A binder at this site on the MinD-like ATPase from Pseudonocardia has to cover nonpolar side chains that lie among charged residues and exposed loop backbone. Burying the nonpolar surface is favorable, but polar groups that lose their water in the process need new partners.

Target sequence: MLITFVSIKGSPGVTTLTLAAAATWPRPAIALDLDPQGGDLLAGLTGGAVPAEHTIVDVLLEARLTGPEAALRQHVCRPVEHGPHLLAGFGTAGQSNAVPWQSFAATVTEIVDADVLVDLGRFVISHPANAMLRCSDLVAVVTGTSLRALRATARTLPALQSETDGAPTGLVIVDPGRPYSATDVSRACGIPVLGEIPFDRRAAIVWTEAAPPAPRHIRSPLTQAARAFATRVLSGPQTWARTASS

The starting design is a 70-residue minibinder: GERFRVMIFRIDKDKDKEYVERRLRENFPDFDVDFDNGVITLYADEPLDFSFDDKFAIFYKLKELFGGQR

The two are predicted to dock like this:
């Protein structure tokens, strides 16, 4: 299954959610840092202590020779024990510009022995990387609950959905009730809520600032929300609209 | 006890629950097992924190037993 996380406005925690979900995912899972503006997945996880030596480009090139699963196994790493298996993002803007995004997205969809969780960063209208949205089984739009975040998400969502080619799309609401509820945001945007991520700074800095996990990290509100998201997604498409129809 | 979902795998929802769960218990004796509405779930007392290869071995065995879905 290919799941793409994307934001519209601000820094609502796309990287945090991608890492937390991949780390707790109840199937073989890989986090891919595909932010075209330069990825921070590995840097946030390790504090910049581990350089990116393998990228998605290396997997693409080797997949032509060995097949996508063998290429993936050769390049996937787990830099920290509490973190997910991942592939680092682009080291330079030139690398992201050189990617044949449509062909690359098709290659990623051929990976059947793991779920692929993509951090696509901030949505940019008409960007070639939006091929990842078109090829996704699910697009998770990550947003905060401020008036600014709600308005930006609601205004931009039609353009984003036009670039998904009918892929199922839902919201992940970060810090619900600050001040808008998940229901308020869902109503304004016209799409269902896939998950709600509570404010949990101590857990979040494990993913963004390389903080060591507390002994209770696996039971933190953030981690529990990531598990609930995974369970909902993996229970099937019928669960993705539950907040509106069940 | 608290249980954690350590594997989720979808198959045909029309499969017989008792048959599927019996096969799961036979092949995965270290896990609590459930099959409901096409969803196989394996439970443990601790969150699964093992290598990609360990998760893959369980997932691949489920694919051999029941046929996988993307």
């Amino acid at each position: 299954m290919l799941i793409t996380f994307v934001s519209i406005k601000g820094s609502p925690g796309v990287t945090t959610l991608t890492l937390a979900a991949a780390a707790t995912w109840p199937r073989p899972a890989i986090a891919l840092d595909l932010d075209p503006q330069g990825g921070d997945l590995l840097a946030g996880l390790t504090g910049g202590a581990v350089p990116a030596e393998h990228t998605i480009v290396d997997v693409l090139l080797e997949a032509r020779l060995t097949g996508p699963e063998a290429a993936l196994r050769q390049h996937v790493c787990r830099p920290v024990e509490h973190g997910p298996h991942l592939l680092a993002g682009f080291g330079t803007a030139g690398q992201s510009n050189a990617v044949p995004w449509q062909s690359f997205a098709a290659t990623v969809t051929e990976i059947v022995d793991a779920d692929v969780l993509v951090d696509l960063g901030r949505f940019v209208i008409s960007h070639p990387a939006n091929a990842m949205l078109r090829c996704s089984d699910l697009v998770a739009v990550v947003t905060g609950t401020s008036l600014r975040a709600l308005r930006a998400t609601a205004r931009t969502l039609p353009a984003l959905q036009s670039e998904t080619d009918g892929a199922p799309t839902g919201l992940v609401i970060v810090d619900p009730g600050r001040p808008y509820s998940a229901t308020d945001v869902s109503r304004a945007c016209g799409i269902p809520v896939l998950g709600e991520i509570p404010f949990d700074r101590r857990a979040a800095i494990v993913w963004t600032e390389a903080a060591p996990p507390a002994p209770r990290h696996i039971r933190s509100p953030l981690t529990q929300a990531a598990r609930a998201f995974a369970t909902r997604v993996l229970s099937g498409p019928q669960t993705w609209a539950r907040t509106a129809s069940s | 006890g608290e249980r954690f979902r350590v594997m989720i795998f979808r198959i045909d929802k029309d499969k017989d629950k008792e048959y599927v769960e019996r096969r799961l218990r036979e092949n995965f004796p270290d896990f609590d097992v459930d099959f409901d509405n096409g969803v196989i779930t394996l439970y443990a007392d601790e969150p699964l924190d093992f290598s990609f290869d360990d998760k893959f071995a369980i997932f691949y065995k489920l694919k051999e037993l029941f046929g996988g879905q993307r």

All structures and effects described here come from computation, not experiment. Each mutant is built on and compared with the reference, meaning the best design up to that point.

I8R changes a residue in the binder's first strand, where Ile8 forms a backbone-to-backbone hydrogen bond with target Pro26 and rests against Pro26, Thr231 and Leu234. Predicted engagement of the target wanes sharply. The mutant cannot be placed reliably, probably because a long, charged side chain suits this largely nonpolar patch poorly.

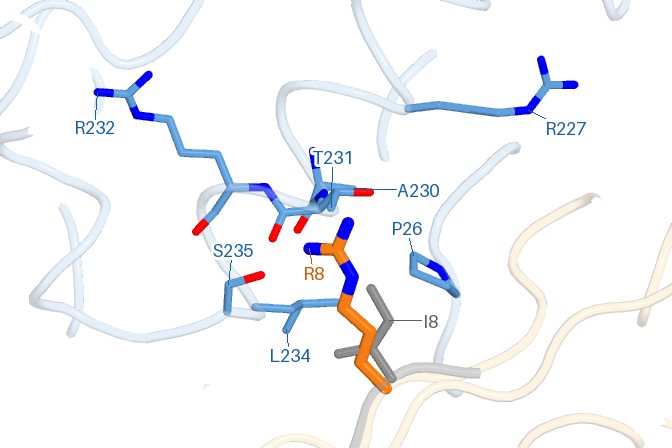
I8R overlaid on the reference pose, with the old side chain gray, the new one orange and target residues, including Pro26, Thr231 and Leu234, blue. These views use one predicted model apiece and draw its polar contacts as dashes; the text counts only contacts that most of the models share.

I8L/S51T puts an isomer of isoleucine at the same position and alters binder Ser51, a loop residue that grazes target Arg78 and His85. The predicted outcome is a loss of affinity. No dependable binding mode emerges. Leucine's different branching may fit less well, but the two mutations cannot be separated.

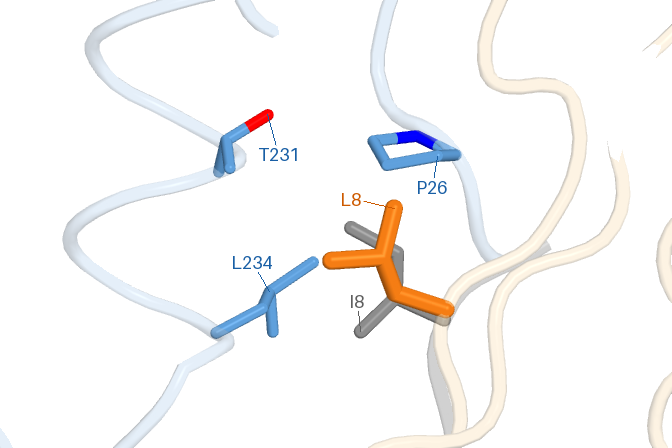
I8L beside target Pro26, Thr231 and Leu234.

F52D/K55A alters the binder's second helix. Phe52 contacts target Pro28, Ile30, His85 and Ala114, while Lys55 lies along target Arg27 and Pro28 and hydrogen-bonds to the backbone of Trp25. The computed outcome is a large loss of binding, with no well-defined complex. Removing an aromatic ring and a hydrogen-bond donor together plausibly costs the helix much of its hold.

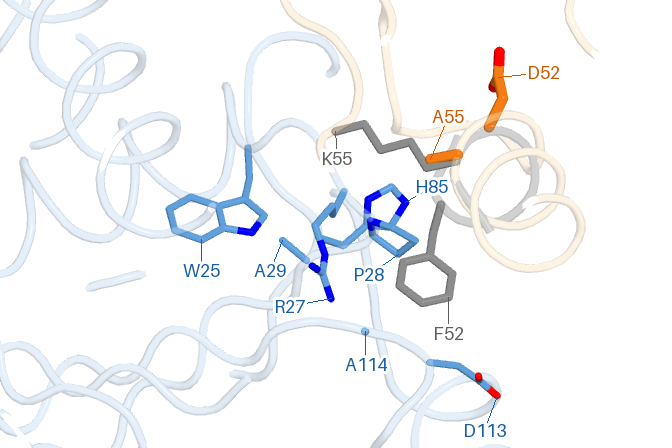
F52D/K55A overlaid on the reference pose, near target Trp25, Arg27, Pro28, His85 and Ala114.

K55Q changes only the lysine that reaches the backbone of target Trp25. The binder is now expected to bind far less readily, and its position becomes uncertain. Glutamine can also donate a hydrogen bond, so the likely shortfall is in length, positive charge or both.

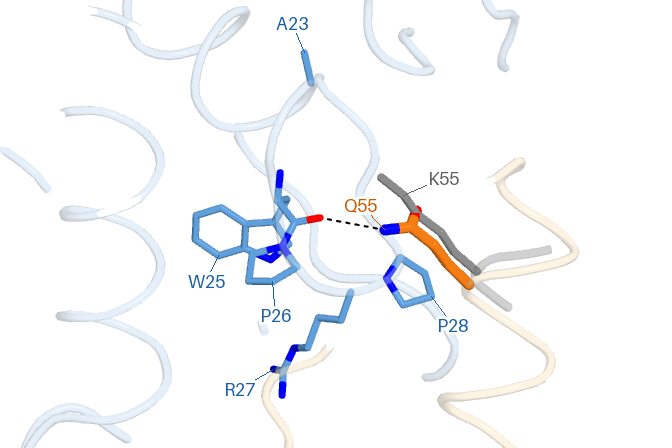
K55Q with target Trp25, Arg27 and Pro28.

F59W enlarges a ring on the binder's second helix that sits against target Arg27, Pro28 and Asp113. In the modelled complex this is a strongly affinity-reducing change. There is no reliable pose to inspect, but the indole may be too bulky for the space that phenylalanine fills.

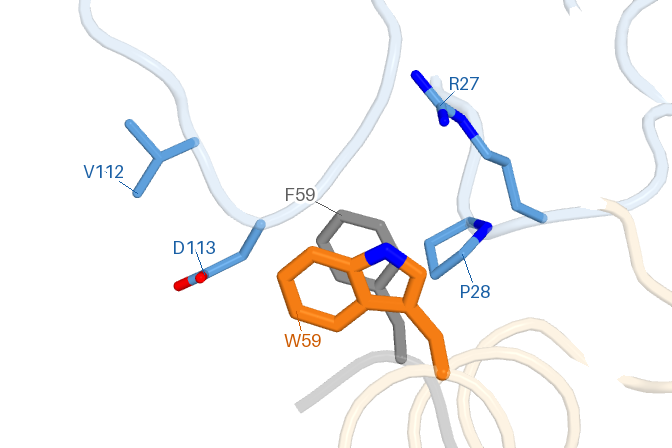
F59W with target Arg27, Pro28, Val112 and Asp113.

F56Y adds a hydroxyl to another ring on that helix, one that touches target Pro28, Arg73 and Asp113. Against the reference, it is predicted to make a better binder, and it is carried forward. Tyr56 retains the Pro28 and Asp113 contacts. Elsewhere, binder Arg10 goes from leaning on target Gly236 to hydrogen-bonding with the backbone of Leu234 and Gly236. The hydroxyl has no evident hydrogen-bond partner, so the benefit may come from a small shift in how the binder sits.

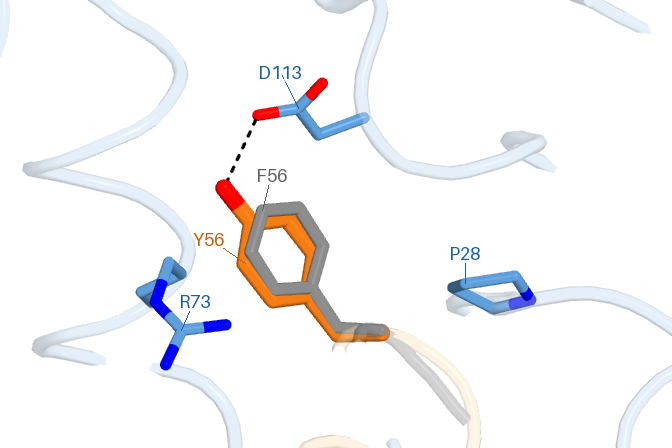
F56Y with target Pro28, Arg73 and Asp113.

F52L replaces the ring that, in the new reference, meets target Pro28, Ala29, His85 and Ala114. Modelled engagement of the target wanes. Leu52 reaches only Pro28 and His85. Binder Phe59 also loses target Arg27, although binder Tyr60 now touches and hydrogen-bonds to target Asp113. Leucine seems too small to cover the whole patch.

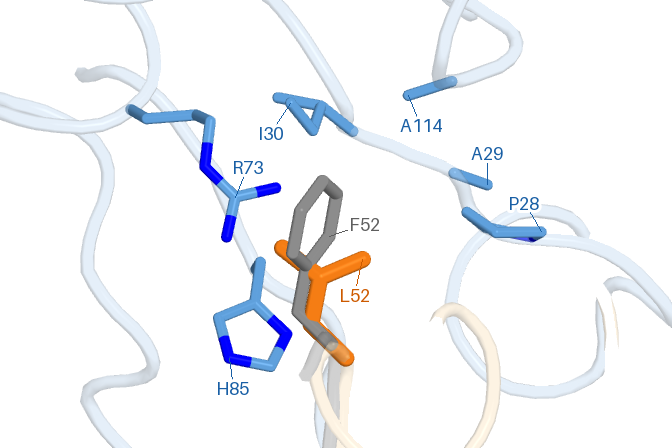
F52L with target Pro28, Ala29, His85 and Ala114.

F59W is next made in the Tyr56 background, where Phe59 still contacts target Arg27, Pro28 and Asp113. The prediction is a large loss of affinity, again without a credible placement. The agreement between backgrounds suggests that this position has little room for a larger ring.

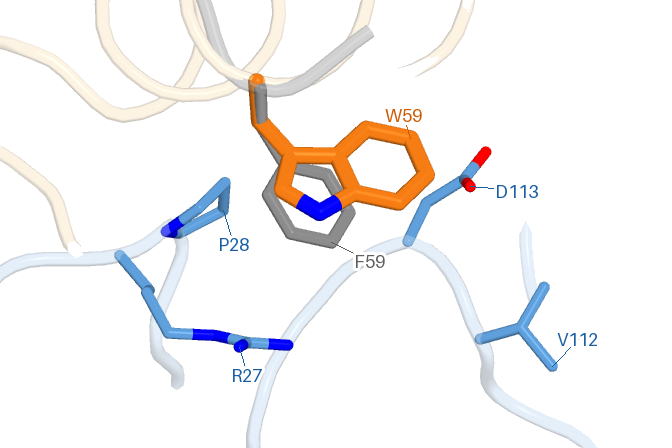
F59W overlaid on the reference pose, near target Arg27, Pro28, Val112 and Asp113.

E2A/K55T replaces binder Glu2, a loop residue salt-bridged to target Arg219, and Lys55, the partner of target Trp25, Arg27 and Pro28. The computed outcome is a large loss of binding, and the complex is poorly defined. Threonine is short and neutral, so the result fits the earlier reading of position 55, though the lost salt bridge may contribute.

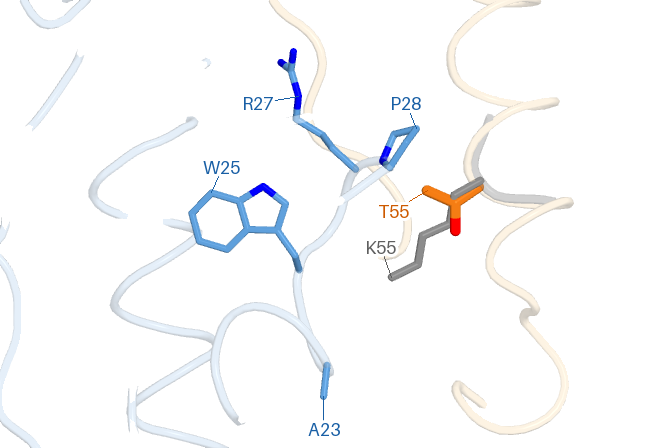
K55T overlaid on the reference pose, near target Trp25, Arg27 and Pro28.

R10Y exchanges the first-strand arginine that hydrogen-bonds to the backbone of target Leu234 and Gly236. The binder is now predicted to bind much less readily and finds no convincing orientation. A guanidinium group on a flexible chain can serve several backbone carbonyls at once, which tyrosine probably cannot imitate.

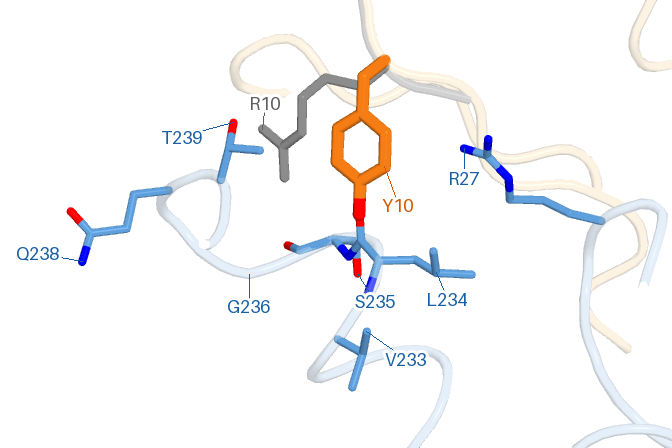
R10Y overlaid on the reference pose, near target Leu234, Ser235 and Gly236.

F52A strips away the ring that covers target Pro28, Ala29, His85 and Ala114. For the modelled complex, this is an affinity-reducing change. Ala52 makes no lasting contact, while binder Tyr60 comes to rest against target Asp113. As with leucine, lost nonpolar coverage is the likely cause.

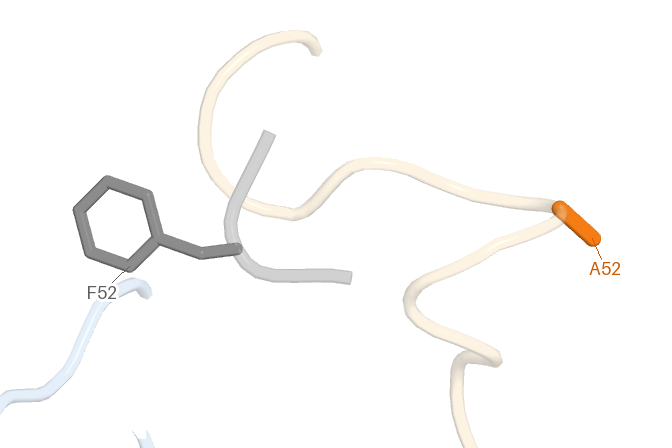
F52A with the old binder overlaid on the new pose and no target residue close enough to draw.

I8V/D53Q shortens Ile8, which now touches target Pro26 and Leu234, and neutralizes Asp53 on the second helix. Asp53 pairs with target Arg73 in the starting design but has no regular partner in this reference. The mutant is predicted to be a far poorer binder, with no trustworthy pose. A need for isoleucine's exact shape would fit every mutant at position 8, but D53Q may share the blame.

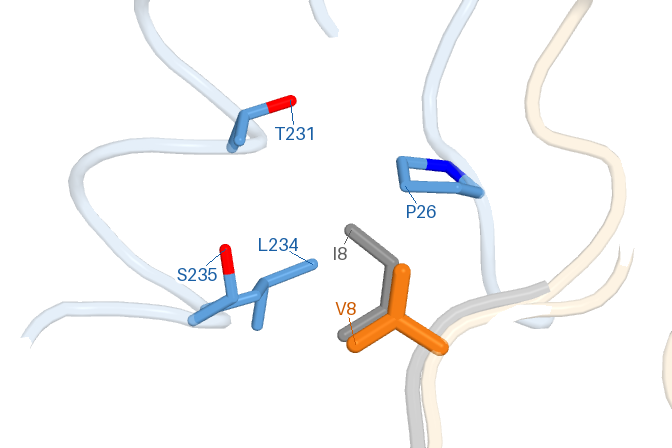
I8V overlaid on the reference pose, near target Pro26, Thr231, Leu234 and Ser235.

R70E reverses the charge of the binder's last side chain, which has no persistent target contact in the reference. Predicted engagement persists essentially unchanged, and the mutation is not kept. Glu70 finds no partner either, which probably explains why its charge matters so little.

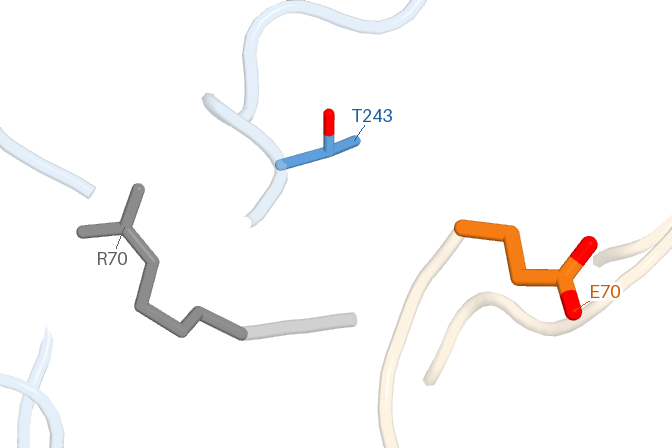
R70E near target Thr243, with the old binder overlaid on the new pose.

F50I swaps a binder loop residue that does not consistently touch the target. The predicted outcome is no real change in affinity, so the reference stays. Ile50 also stays clear, suggesting that the ring here adds little to the interface.

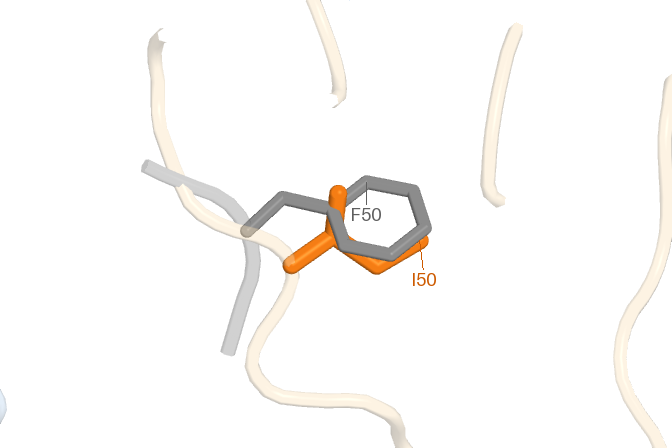
F50I, with no target residue near enough to show.

Y60R puts a positive charge on the second helix, replacing a tyrosine with no stable target contact in the reference. The computed outcome is a gain in binding, and this mutant becomes the reference. Arg60 lies against target Asp113 and forms a salt bridge with it. Arginine's reach and charge appear to turn an idle position into a partner for this acidic loop residue.

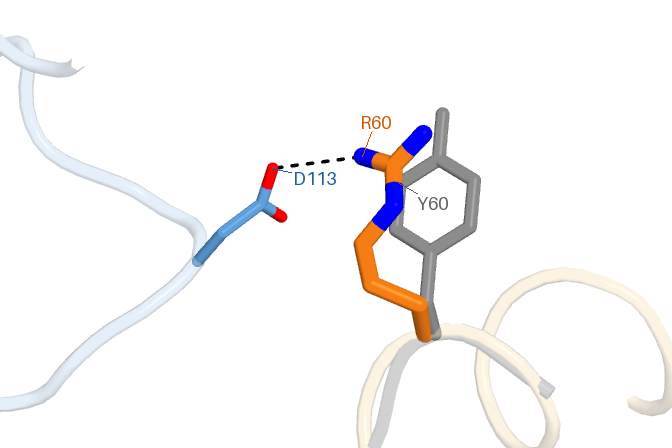
Y60R with target Asp113.

P47F/F50L changes two binder loop residues: Pro47, which contacts target Ile218, and Phe50, which now just brushes target Arg78. The binder is expected to bind more readily, and both mutations are kept. Neither new side chain holds a target contact, but binder Glu46 gains a salt bridge with target Arg219. The loop may settle differently, although the contacts do not reveal which mutation is responsible.

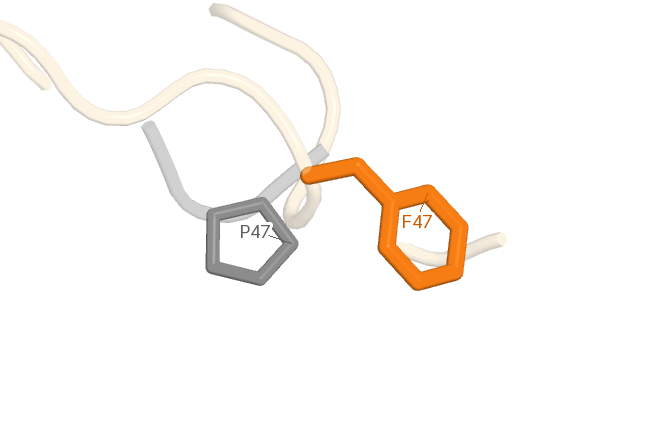
P47F with the old binder overlaid on the new pose and no target residue within drawing range.

The best design overall carries P47F/F50L/F56Y/Y60R and is predicted to bind far better than the start, with a confidently modelled interface: GERFRVMIFRIDKDKDKEYVERRLRENFPDFDVDFDNGVITLYADEFLDLSFDDKYAIFRKLKELFGGQR

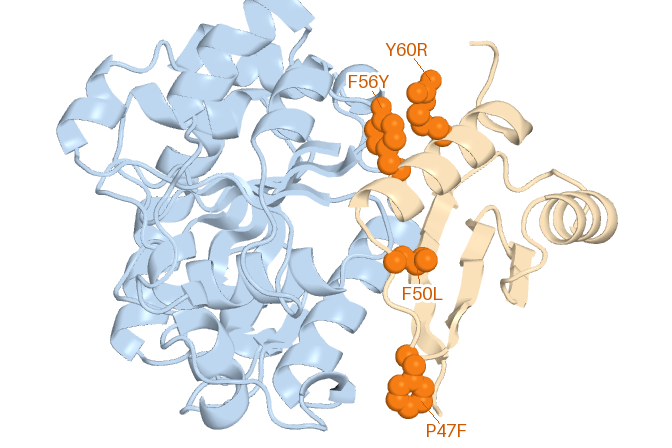
The final complex, with the target pale blue, the binder pale orange and side chains that differ from the start as orange spheres.

The predictions favor a binder whose second helix covers the target loop around Pro28 with aromatic rings of the appropriate size: phenylalanine at 52 and 59, and tyrosine at 56. On the first strand they favor isoleucine at 8, set against target Pro26, Thr231 and Leu234. Long, positive side chains supply key polar contacts. Binder Lys55 and Arg10 hydrogen-bond to target backbone at Trp25 and Leu234 to Gly236 respectively, while binder Arg60 and Lys63 pair with target Asp113. Binder Glu46, Asp49 and Asp53 meet target Arg219, Arg78 and Arg73 in the final model, though no mutant isolates their value.

In the loop, Phe47 and Leu50 are favored as a pair, apparently indirectly, and the charge at binder position 70 makes little difference. The changes that the predictions disfavor are a charge at 8, a smaller side chain at 52, tryptophan at 59, a shorter neutral residue at 55 and tyrosine at 10. Even leucine and valine at 8 deserve caution, although each is tested only alongside another mutation.